# Fitting a minibinder to a surface of rings and positive charges

Aromatic rings favor being covered, while lysines and arginines favor water or an opposite charge. This site on a group II intron maturase-specific domain-containing protein from Pseudomonadota has both, so a binder must bury greasy surface without stranding the charges beside it.

The target sequence: MRVVTTIPRDKARNFAASLTAKLSGNYSESKIDMVESINRKLKGWAAFYQFVDYKAKVFSYIDGVVFWKLAHWLGHKYRSRLKPLMRHWFKAPASGQSKTWVLYGKTNLGLFSGAILYRLVGHGKKRFRWRLPEGNPYLRTDGHNGNPPF

The starting design, a 93-residue minibinder: MSFEELRERAERDYDENSVNDDYRNMVEILFYGGYSKEEAIRQIALNFEFSEVLELSEEQSEAVREIFRRLFDNEPGGLGDLWRELEEEERRQ

All structures and binding changes here come from computer prediction, with nothing measured at the bench. Each mutant is built on, and compared with, the best design so far, called the template.

Initially, binder helix 2 lies against the target's Phe67, Trp68 and Leu82, while helix 3 meets its Arg9, Lys57 and Tyr61.

## Along helix 3

With Arg42 to Leu, Glu49 to Arg and Glu55 to Arg, the binder is predicted to rank below the template. Its Glu49 normally forms salt bridges with target Arg9 and Lys57, which an arginine would probably repel. Binder Arg42 also gives up its hydrogen bond to target Ser60. The mutant cannot be placed reliably, so the blame is uncertain.

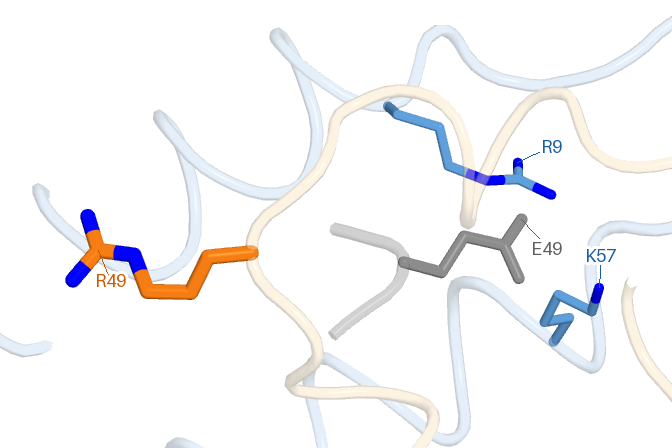
Glu49 to Arg, overlaid on the template's pose near target Arg9 and Lys57, with the old side chain gray, the new one orange and target residues blue. These views use one predicted model apiece and draw its polar contacts as dashes; some don't hold up in repeat predictions, and the text doesn't count them.

What swapping Leu30 to Met, Leu46 to Phe and Ser51 to Phe does to predicted binding is reduce it. The template's Leu46 nestles among target Lys57, Ser60 and Tyr61, where a rigid ring may not fit. No dependable structure emerges to test that idea or clear the other swaps.

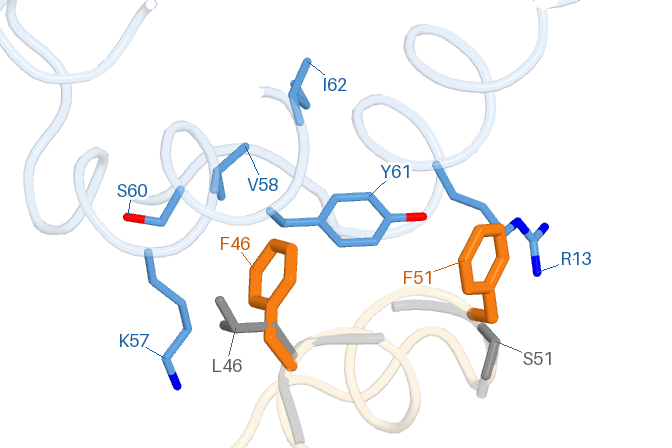
Leu46 to Phe and Ser51 to Phe, overlaid on the template's pose near target Arg13, Lys57, Ser60 and Tyr61.

## Helix 2 and the aromatic patch

Glu28 to Lys with Leu30 to Tyr is predicted to be a large improvement. Binder residue 28 mostly withdraws from target Leu82, while Tyr30 keeps the leucine's contact with target Phe67. Ring against ring may be the better fit, though neither swap is tested alone. Both enter the template.

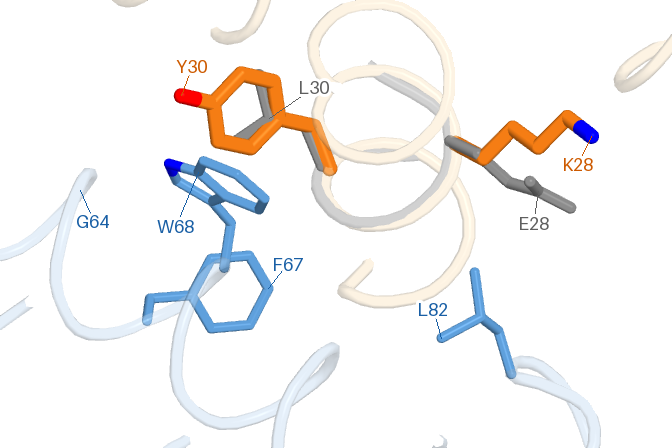
Leu30 to Tyr and Glu28 to Lys, with target Phe67, Trp68 and Leu82.

Consider Asp22 to Glu with Tyr35 to Phe. Modelled affinity rises, and both are kept. One carbon longer than aspartate, Glu22 rests on target Trp68 and reaches a salt bridge with target Lys69. Phe35, lacking the polar hydroxyl, touches the target's Phe90 as well as its Phe67. Either could explain the gain.

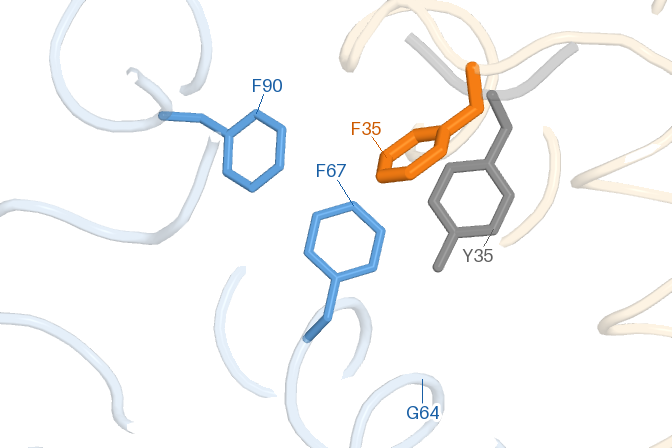
Tyr35 to Phe, with target Gly64, Phe67 and Phe90.

## Between the target's arginines and its rings

With Phe50 to Tyr and Leu54 to Gln, the binder is expected to rank far below the template. Tyr50 keeps most of the old ring's neighbors, but its hydroxyl may be costly to bury near target Ala12 and Val58. The following binder loop also loosens: residue 54 loses its backbone hydrogen bond to target Arg9, and Val53 leaves target Arg9 and Asp10.

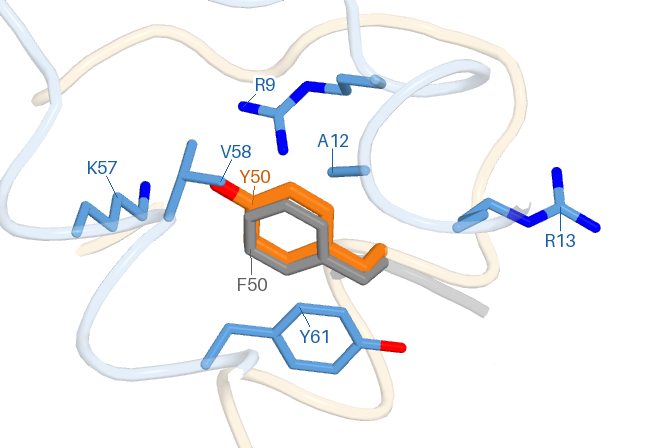
Phe50 to Tyr, with target Arg9, Ala12, Val58 and Tyr61.

The computed effect of Ile29 to Ala, Ala40 to Leu and Val53 to Asp is to improve binding, making this the new template. Asp53 gains a salt bridge to target Arg13, a plausible benefit, while residue 40 has no lasting target contact before or after. Ala29 keeps target Phe67 but gives up Trp68, Ala71, Leu82 and Met86. Shrinking it may ease the fit, or may be a cost that the other swaps cover.

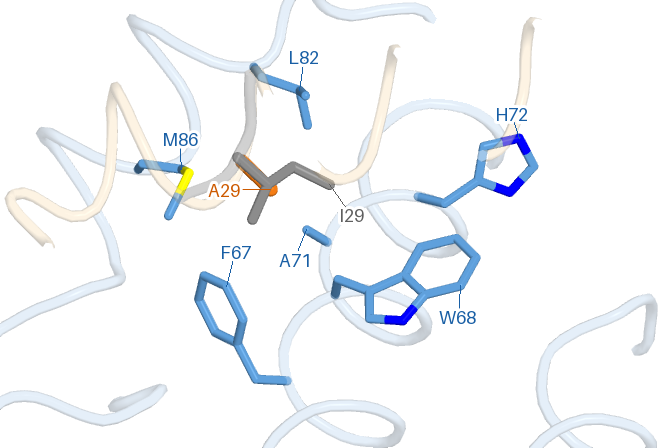
Ile29 to Ala, with target Phe67, Trp68, Ala71, Leu82 and Met86.

Gly33 to Glu with Glu49 to Asp is likely a major setback for predicted binding. Binder Gly33 only grazes target Met86, Phe90 and Lys99, so glutamate may force bulk and charge into a tight, mostly greasy spot. Asp49 shortens the acid that serves target Arg9 and Lys57. The complex is too uncertain to separate these explanations.

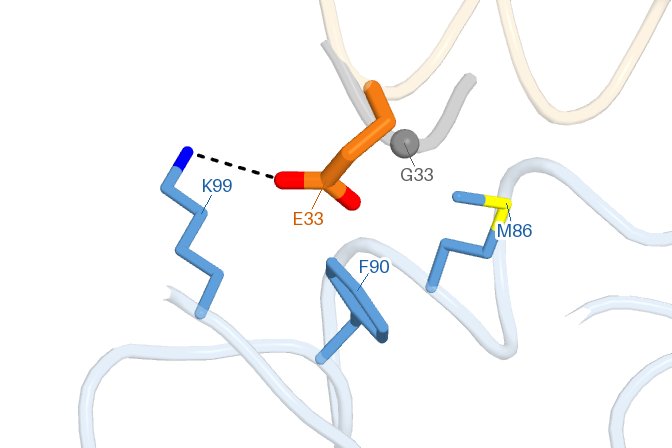
Gly33 to Glu, with target Met86, Phe90 and Lys99.

Take Ala29 to Lys with Tyr30 to Ile. Predicted affinity drops sharply. Both original residues lean on target Phe67, and the mutant finds no convincing placement. Adding a charge while removing a ring probably suits this aromatic patch poorly.

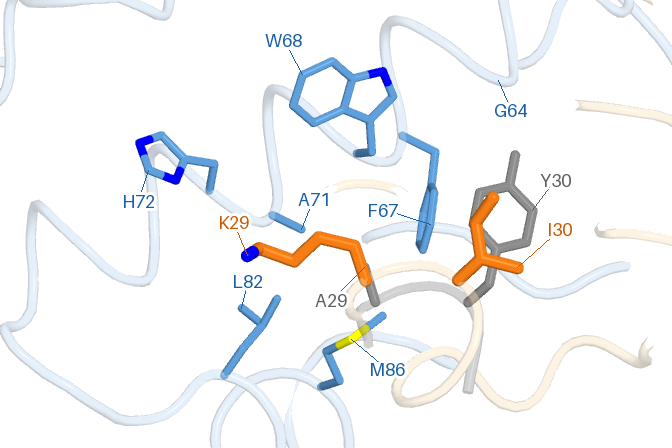
Ala29 to Lys and Tyr30 to Ile, with target Phe67, Trp68 and Ala71.

With Phe50 to Asp and Glu90 to Tyr, the modelled binder falls far below the template. Its Phe50 had been surrounded by target Arg9, Ala12, Arg13, Val58 and Tyr61. Aspartate matches the arginines in charge but presumably cannot replace that packing, and Tyr90 cannot keep the salt bridge to target Lys83. How this mutant would sit is unresolved.

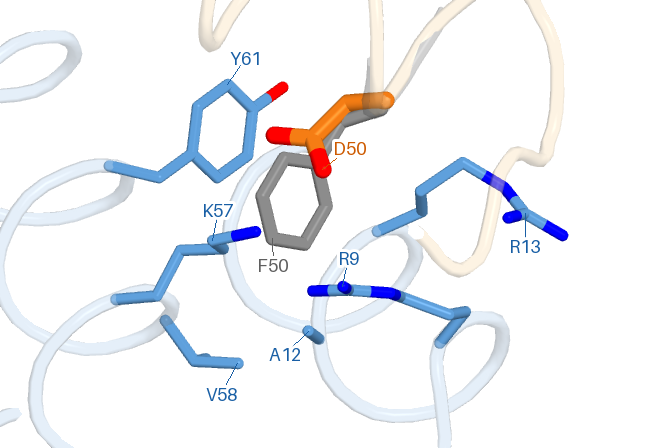
Phe50 to Asp, overlaid on the template's pose near target Arg9, Ala12, Val58 and Tyr61.

## Across the target's central helix

What Glu22 to Ile, Tyr32 to Pro and Glu49 to Asp do to predicted binding is essentially nothing, so the template stands. Ile22 keeps target Trp68 but loses the bridge to Lys69, and Pro32 lets go of target Leu82. New contacts from binder Asn25 to target Trp68 and His72 may compensate. Asp49 still pairs with target Arg9 and Lys57, suggesting that Glu33 was the greater problem in the earlier mutant.

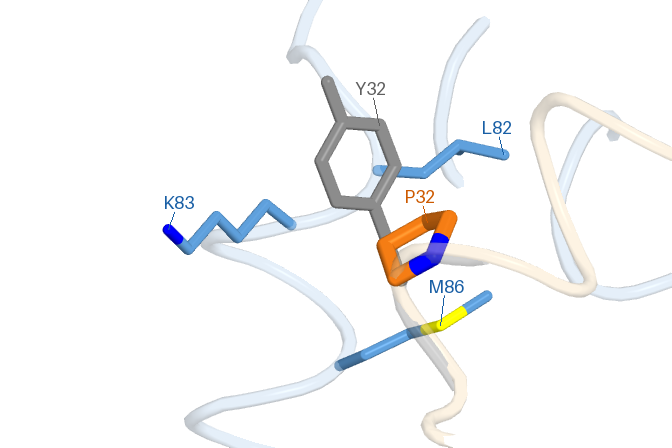
Tyr32 to Pro, with the old binder overlaid on the new pose near target Leu82, Lys83 and Met86.

Asn20 to Gly with Asn47 to Val is predicted to be a wash, and neither is kept. Binder residue 20 stays out of steady contact. Val47 settles against target Tyr61, which the asparagine only brushed, but binder Asp53 loses its packing on target Arg13, perhaps an even trade.

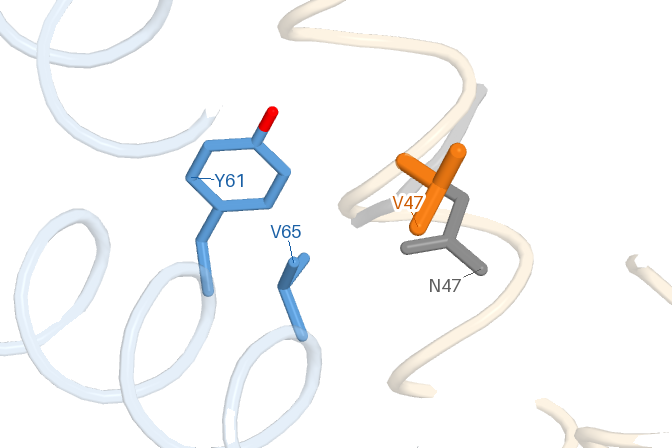
Asn47 to Val, with target Tyr61 and Val65.

Consider Ala29 to Lys again, now with Glu58 to Tyr. Computed affinity is greatly lowered. Lys29 touches target Phe67, Trp68, Ala71, His72 and Leu82, and Tyr58 newly reaches target Arg131, so contacts alone do not explain the drop. The cost of burying lysine's charge would fit both mutants that carry it.

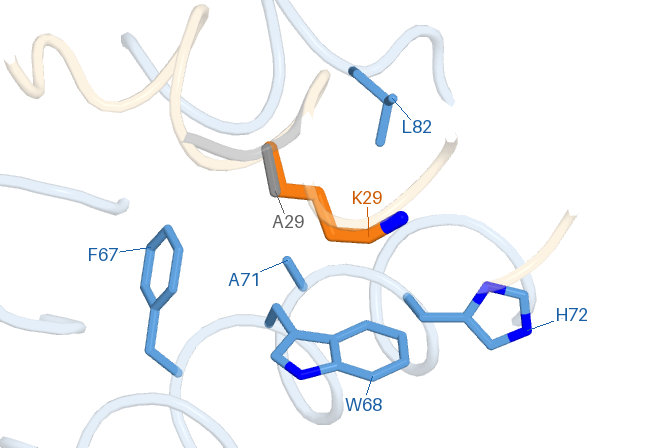
Ala29 to Lys, with the old binder overlaid on the new pose near target Phe67, Trp68, His72 and Leu82.

## Around target Phe90 and Lys83

With Phe35 to Met, Glu49 to Tyr and Leu54 to Glu, the binder is predicted to rank far below the template. It sheds the ring that meets target Phe67 and Phe90, along with the acid that pairs with target Arg9 and Lys57. Either loss could matter, as could the new charge in the loop, but there is no trustworthy pose to consult.

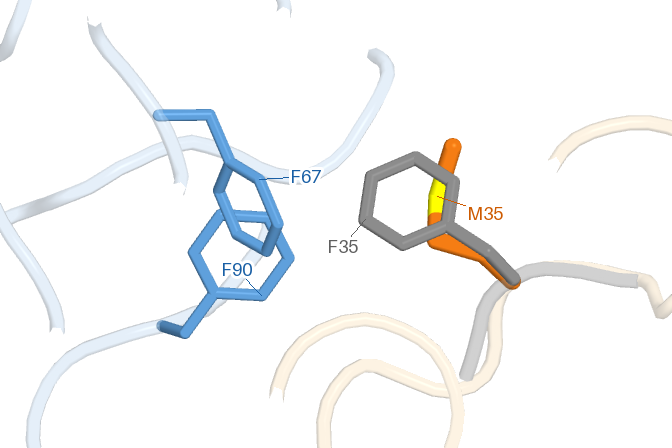
Phe35 to Met, overlaid on the template's pose near target Phe67 and Phe90.

The expected effect of Gly33 to Ser, Phe35 to Arg and Glu90 to Arg is to weaken binding. Ser33 makes fuller contact than glycine, meeting target Phe67, Met86 and Phe90. However, Arg35 loses target Phe90, and binder Arg90 forfeits the salt bridge to target Lys83. Those losses may outweigh anything serine adds.

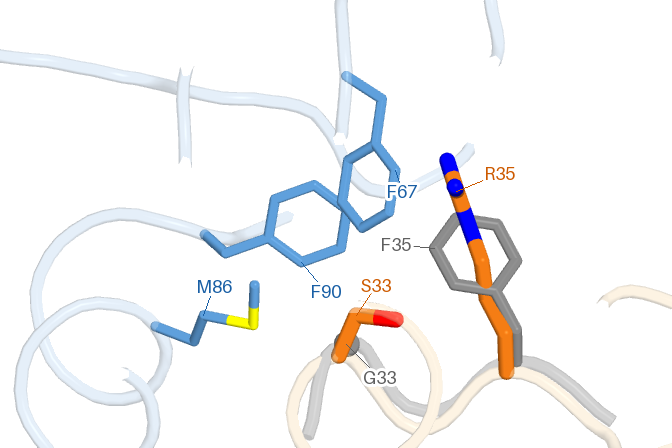
Gly33 to Ser and Phe35 to Arg, with target Phe67, Met86 and Phe90.

Lys28 to Arg with Tyr32 to Asp is a predicted setback. Binder residue 28 has little contact to lose. Asp32 gains a hydrogen bond to the backbone of target Lys83 but no longer reaches target Met86, and a small acid probably covers this greasy spot less well than a ring.

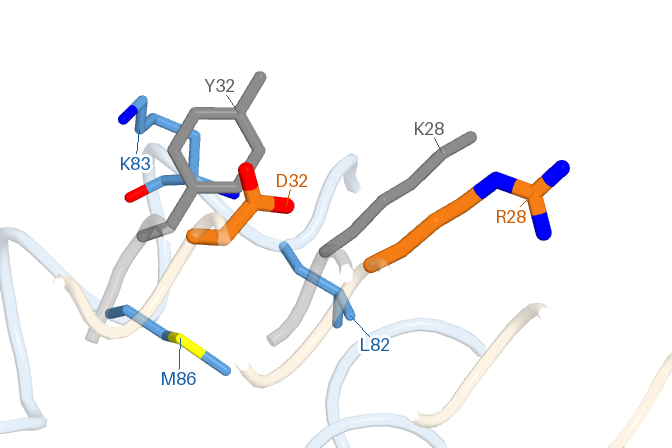
Tyr32 to Asp and Lys28 to Arg, with target Leu82, Lys83 and Met86.

Take Glu22 to Thr with Glu90 to Gln. Modelled affinity is lowered. Thr22 still touches target Trp68, but the salt bridges to target Lys69 and Lys83 both vanish. Since the Ile22 mutant held level without the former, suspicion leans toward the latter, though that mutant gained contacts elsewhere.

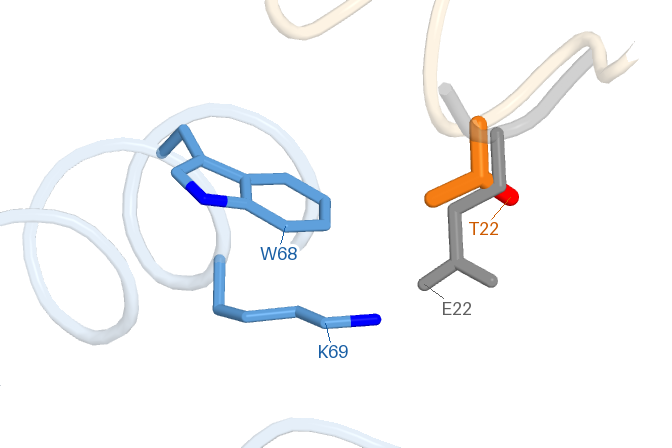
Glu22 to Thr, with target Trp68 and Lys69.

## The whole interface

The best design carries Asp22 to Glu, Glu28 to Lys, Ile29 to Ala, Leu30 to Tyr, Tyr35 to Phe, Ala40 to Leu and Val53 to Asp. It is predicted to bind far better than the start, with a confidently modelled interface.

Its sequence: MSFEELRERAERDYDENSVNDEYRNMVKAYFYGGFSKEELIRQIALNFEFSEDLELSEEQSEAVREIFRRLFDNEPGGLGDLWRELEEEERRQ

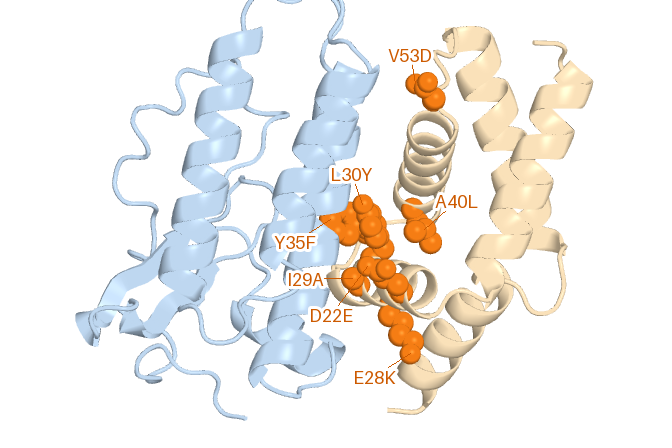
The final complex, with the target pale blue, the binder pale orange and side chains that differ from the start as orange spheres.

The predictions favor rings on the target's greasy surfaces: binder Tyr30 and Phe35 against target Phe67, Tyr32 across target Leu82 and Met86, and Phe50, alongside Leu46, against target Tyr61. Around these they favor acids, with binder Glu22, Glu49, Asp53 and Glu90 facing the target's Lys69, Arg9/Lys57 pair, Arg13 and Lys83, respectively. Aspartate also appears tolerable at 49.

Because the swaps come in groups, each preference is an inference. Still, the predictions favor keeping binder positions 29 and 33 small and uncharged, and they argue against replacing the acids at 49 and 90, making Phe50 more polar, or trading the rings at 32 and 35 for charges.